# Side-chain swaps in a nanobody directed at a TIR domain-containing protein

The target is a TIR domain-containing protein, represented by this sequence: MGMKKQVFLSFSAEDLLQVRGLRLLKDNPNLELDFYDESIREVIDSKDADYIKRVIREKIRRSSVTVCLIGETTYKSKWVDWELETSDQEGNKIIVMALKGIDSAVLPKFAKENDMTFYEWNPELFAKLI

The starting nanobody, numbered sequentially along its chain, is: QVQLQESGGGLVQAGGSLRLSCAASGSNFRIYEMGWYRQAPGKEREQVAGIVSRDITYYADSVKGRFTISRDNDTVYLQMNSLKPEDTAVYYCAAFATANPPSSRLRRYWGQGTQVTVSS

The predicted pose of the binder on its target:
């Protein structure tokens, strides 16, 4: 099997349009980007969120690397927190990287609690880290 | 707070070399990444090179093979060889850092900039 690198992207729903723009990187023949591509998510603790968690967990399980893309609201997202915890449980490499244009942000809970390395946005750096 | 102090800019003939340095200083801080940006008149500021560790570096395509970024503790260097008139710009040191231990706020810090002018 020709092995593309399978990468799951975790981000705040408010950054979805910018993350969709990263699909230009998806034309890389050695790279597959996956993420939950909906503008609206249910409240994470609601009954209606269980289906969404199942979908996201399968995307994470199929991936070997999770990249958390830091925007202005990422630290507030319980979905990002859950996705990073789930990625850790599934054994994915976890990378925390700023979105383009971010000069100040608060690290999400998982990244802070695990004293994780943080990277600025750069497509070449992204390719090297995954 | 992190302060970045650049040095090493100046005027050089095409084909020449120049070495930029940037030292970070301040109160208790953790630097995640250092790098260099440049901005020519009338153009957008662009990434030139960045360094996370000795083994994790990256470069703009326009400078690959000519520029080498390196880091010693909280000082970053940019060795610029085979300089071209197109490399003329203000070069800015940048760092992504948090102030330890009290803050989880990530910030990009900038130096004041140093002029590099490459004459033909």

All structures and effects on binding are computed predictions, not measurements.

1. The first design swaps nanobody Thr98 to Ser and Pro102 to Asp in CDR3, and the modelled interaction gets stronger. Position 98 has no lasting contact before or after, while Asp102 now grazes target Lys112. Nanobody Pro101 gains a backbone hydrogen bond to that lysine, so the loop may settle more favorably, though neither swap can be credited alone. This design becomes the template, the running best on which further swaps are made.

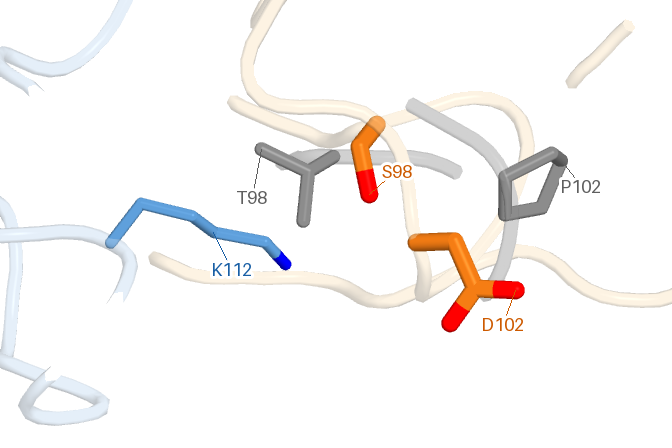
Pro102 to Asp and Thr98 to Ser with target Lys112, showing old side chains in gray, new ones in orange and target residues in blue. Throughout, dashed lines are the polar contacts of just the one model drawn; the text goes by what most predictions agree on, which may be fewer bonds.

2. Swapping Asp102 to Glu, Ser103 to Val, Leu106 to Phe and Arg107 to Ala weakens the modelled interaction relative to the template. Phe106 reaches further than leucine, adding target Ile70 and Ile102 among its partners, but Val103 loses a light contact with target Lys112, and nanobody Pro101 loses its bond there. These losses may outweigh the added packing.

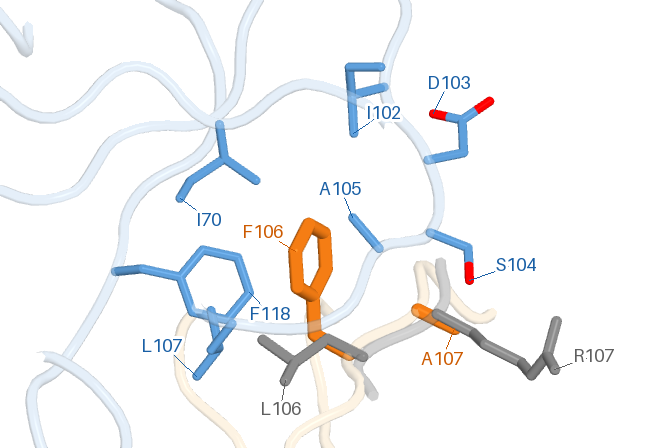
Leu106 to Phe and Arg107 to Ala, with target Ile70, Ile102, Asp103, Leu107 and Phe118.

3. With nanobody Ser104 to Gly alone, predicted binding is about the same. Either residue forms a main-chain hydrogen bond with target Leu107. Such a bond needs no side chain, which probably explains the tolerance. The template is kept.

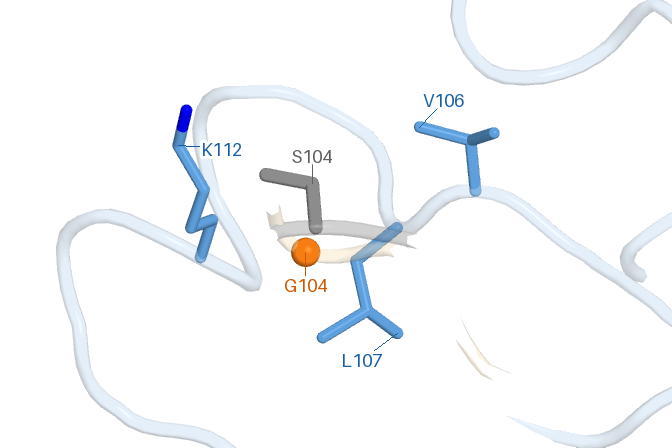
Ser104 to Gly beside target Val106, Leu107 and Lys112.

4. Glu33 to Ile, in CDR1, strengthens the modelled interaction. The glutamate hydrogen-bonds to the backbone of target Glu120 but also brings two negative charges together. Isoleucine gives up the bond and lies against target Phe118, Tyr119 and Glu120. Relief of repulsion and nonpolar packing beside two aromatic residues are the likely benefits. This design becomes the template.

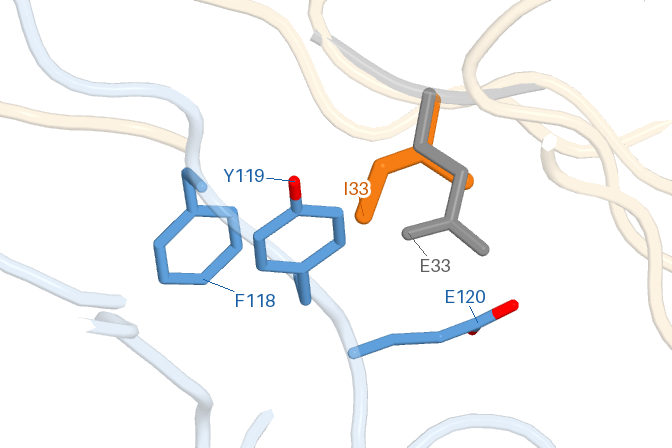
Glu33 to Ile with target Phe118, Tyr119 and Glu120.

5. The next design combines Val52 to Ile, Tyr58 to Phe, Asp102 to Ser and Ser103 to Arg, and the predicted interaction gets weaker. Position 52 still meets target Tyr119. Lacking the hydroxyl, however, Phe58 cannot hydrogen-bond to target Glu120, and its packing shrinks to target Asn122. Backbone bonds from CDR3 to target Lys112 also disappear, so either region could be responsible.

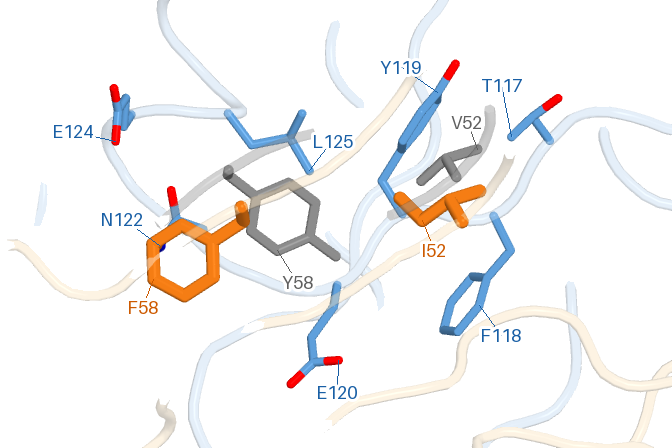
Tyr58 to Phe and Val52 to Ile, with target Tyr119, Glu120, Asn122, Glu124 and Leu125.

6. Ile33 to Leu with Ser104 to Thr leaves the modelled interaction essentially unchanged. Leucine covers the same target residues as isoleucine, suggesting that either aliphatic shape fits. Thr104 keeps the main-chain bond to target Leu107 and adds contact with target Lys112, without evident benefit. Neither swap enters the template here.

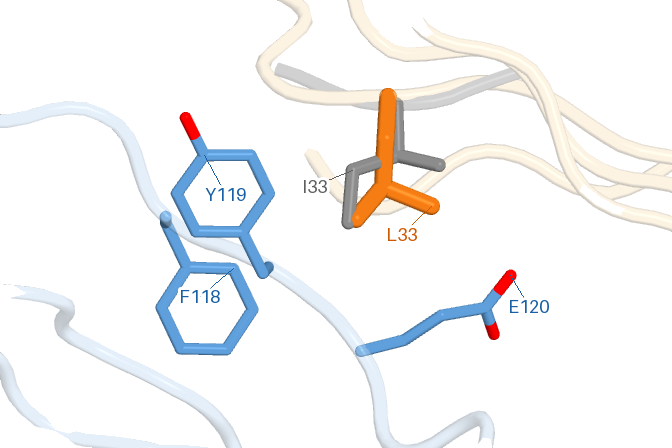
Ile33 to Leu with target Phe118, Tyr119 and Glu120.

7. After Tyr32 to Phe and Arg107 to Asn, predicted strength stays about level. Either ring at position 32 rests against target Phe118, so the hydroxyl appears dispensable. Asn107 replaces glancing contacts with a hydrogen bond to target Ser104, but the pair does not displace the template.

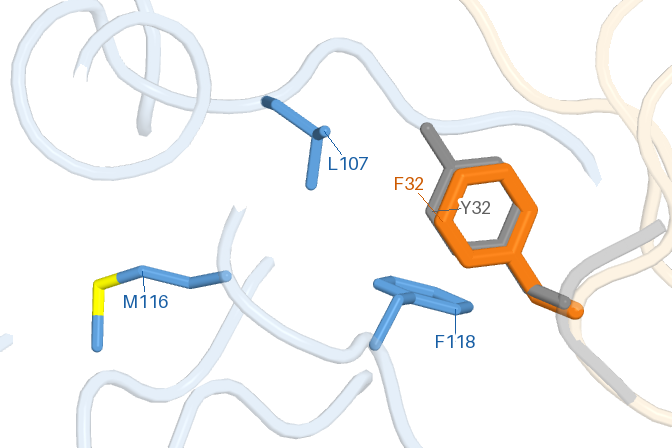
Tyr32 to Phe with target Leu107, Met116 and Phe118.

8. Pairing Asp102 to Gly with Leu106 to Phe makes little difference to the modelled interaction. Glycine skims target Lys112 as aspartate does. Phe106 retains the main-chain bond to target Ala105 and reaches target Ile70, while nanobody Ile33 loses its packing against target Phe118. Gains and losses may cancel, and the template stands.

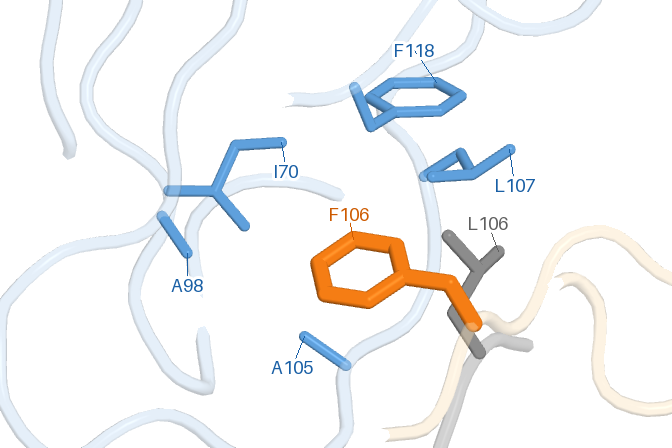
Leu106 to Phe with target Ile70, Ala105, Leu107 and Phe118.

9. Tyr58 to Arg together with Phe96 to Leu makes the modelled interaction far weaker. In the template, Tyr58 bonds to target Glu120 and lies along target Asn122, Glu124 and Leu125, while Phe96 contacts target Asp103 and Phe118. The new complex cannot be placed reliably, so its contacts are unknown. Loss of aromatic packing at either position is a plausible cause.

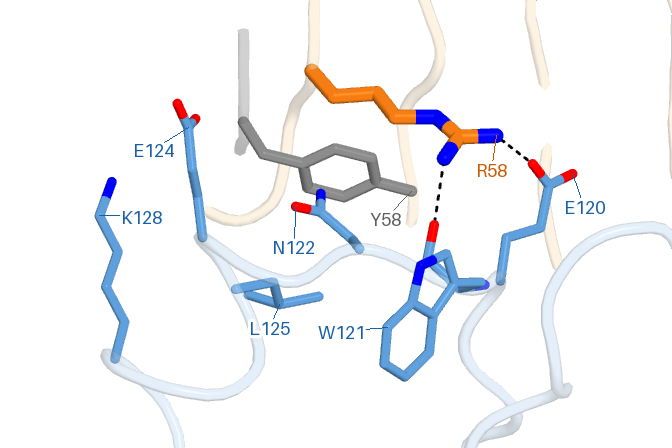
Tyr58 to Arg with target Glu120, Asn122, Glu124 and Leu125.

10. A design carrying Tyr58 to Gly, Tyr59 to Gly, Ser104 to Gln and Arg107 to Asn is predicted to bind more weakly. Gly58 loses the ring's packing and the bond to target Glu120, and position 59 loses its backbone bond to target Glu124. Gln104 and Asn107 add hydrogen bonds to target Leu107 and Ser104, respectively, which apparently cannot offset the losses in CDR2.

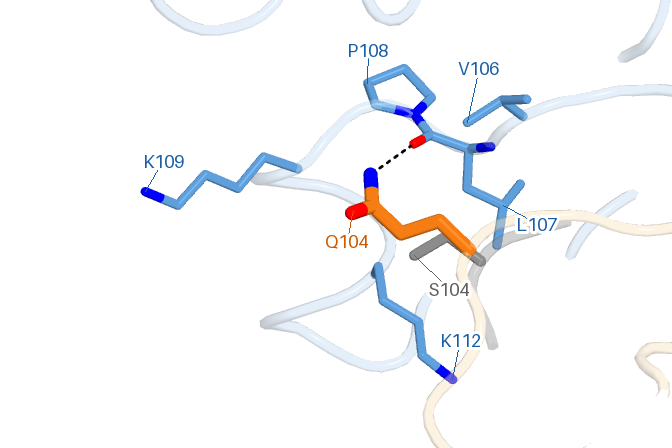
Ser104 to Gln with target Val106, Leu107, Pro108 and Lys112.

11. Ser104 to Gly returns, now on the template containing Ile33, and the modelled interaction holds steady. The main-chain bond to target Leu107 survives. Nanobody Pro101 loses its bond to target Lys112 at no clear cost, suggesting that this bond matters little by itself. The template retains serine.

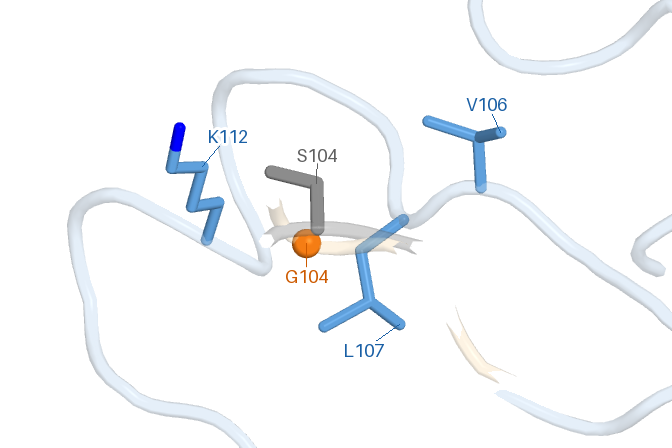
Ser104 to Gly with target Val106, Leu107 and Lys112.

12. Arg54 to Lys, in CDR2, has no appreciable effect on predicted binding. Neither side chain makes a persistent contact with the target, and the positive charge is conserved. The swap is not carried forward.

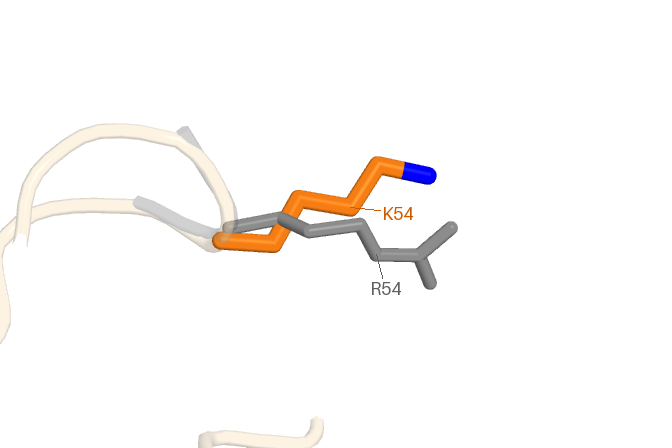
Arg54 to Lys, with no target residue near enough to draw.

13. When Asp102 to Glu accompanies Arg108 to Ser, the modelled interaction gets much weaker. Arg108 forms salt bridges with target Asp103 and Glu120, as well as a main-chain bond with the former. No dependable arrangement emerges for the new complex. Since serine is too short to span these acids and carries no charge, it is the likelier cause, although it is not tested alone.

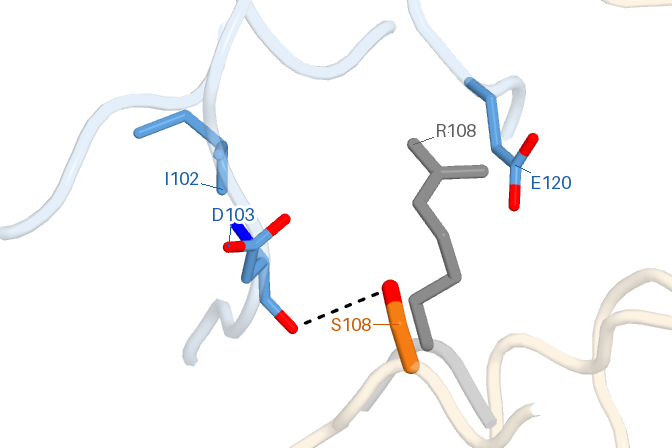
Arg108 to Ser with target Ile102, Asp103 and Glu120.

14. Ile33 to Ala, Arg54 to Lys, Thr57 to Ala and Tyr58 to Asn together give a weaker modelled interaction. Ala33 only brushes target Phe118 and Glu120, Ala57 loses the backbone bond to target Lys128, and Asn58 packs only against target Asn122. Position 54 still has no stable contact. The smaller side chains probably leave this surface poorly covered.

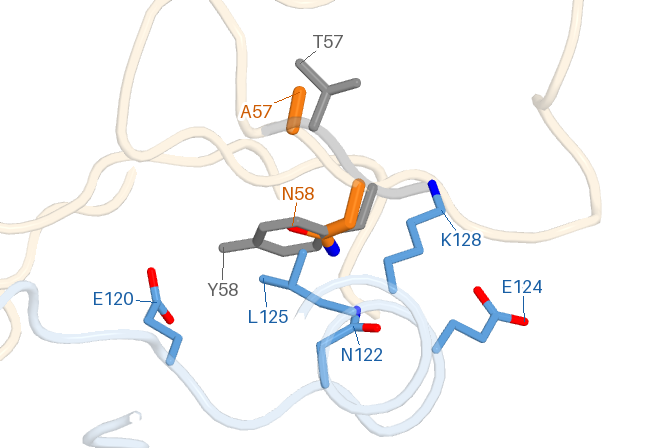
Tyr58 to Asn and Thr57 to Ala, with target Glu120, Asn122, Leu125 and Lys128.

15. Predicted strength is much the same after Arg105 to Trp. Arginine hydrogen-bonds to target Ser104 and leans on target Val106, whereas tryptophan keeps only the latter contact. Neither the charge nor that bond seems essential, and the template is unchanged.

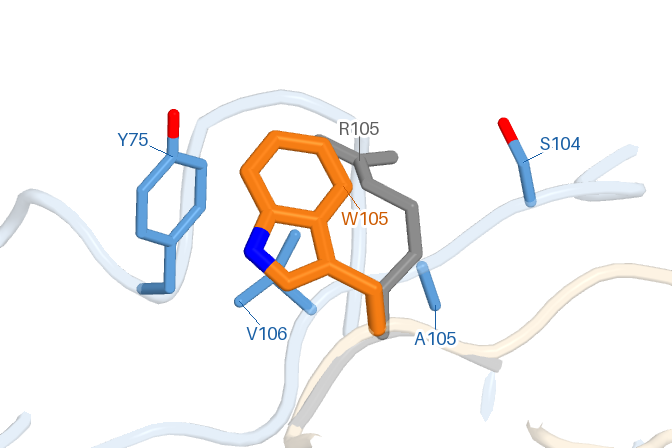
Arg105 to Trp with target Tyr75, Ser104, Ala105 and Val106.

16. Combining Ile33 to Leu, Val52 to Thr, Pro101 to Arg and Ser104 to Gly makes the modelled interaction stronger. Leu33 and Gly104 preserve their predecessors' contacts. Thr52 keeps target Tyr119 and adds target Leu125, which nanobody Ile56 now also meets. Arg101 loses the backbone bond to target Lys112 and finds no lasting partner. Because Leu33 and Gly104 appear earlier in neutral designs, better CDR2 packing or an altered CDR3 shape may explain the gain, but neither is isolated. All four swaps are carried forward.

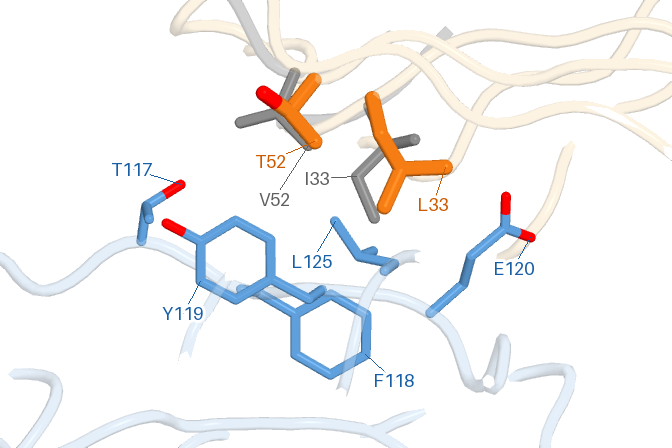
Ile33 to Leu and Val52 to Thr, with target Phe118, Tyr119, Glu120 and Leu125.

Design 16 is the best overall, with a modelled interaction far stronger than that of the starting nanobody. It carries Leu33, Thr52, Ser98, Arg101, Asp102 and Gly104, and its sequence is: QVQLQESGGGLVQAGGSLRLSCAASGSNFRIYLMGWYRQAPGKEREQVAGITSRDITYYADSVKGRFTISRDNDTVYLQMNSLKPEDTAVYYCAAFASANRDSGRLRRYWGQGTQVTVSS

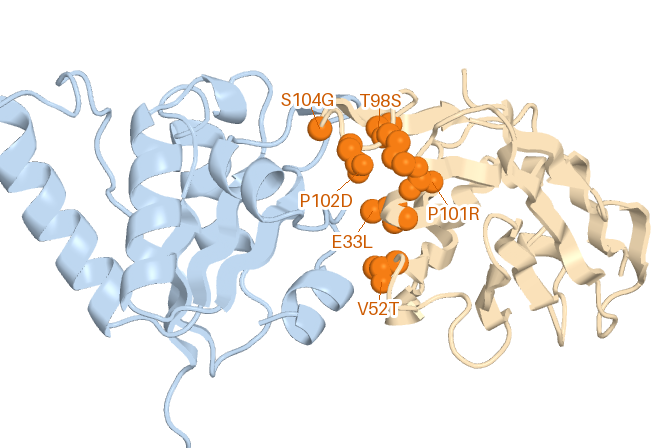
The whole final complex, with the target in pale blue, the nanobody in pale orange and side chains that differ from the start as orange spheres.

The predictions favor a binder that surrounds target Glu120 with complementary groups: hydrogen-bond donors at nanobody Tyr37, Gln47 and Tyr58, and a long, positive side chain at Arg108 that also reaches target Asp103. Beside target Phe118 and Tyr119, they favor isoleucine or leucine at nanobody position 33. The best design also keeps aromatic rings at positions 32 and 96 and covers target Leu125 with Thr52 and Ile56.

Along CDR3, positions 104, 106 and 108 hold the target through main-chain bonds, and positions 104 to 107 tolerate some variety, although extra bulk brings no clear predicted gain. The predictions argue against an acid at position 33 and, on the evidence of combined swaps, against replacing Tyr58 or Arg108 or shrinking the side chains at positions 33 and 96.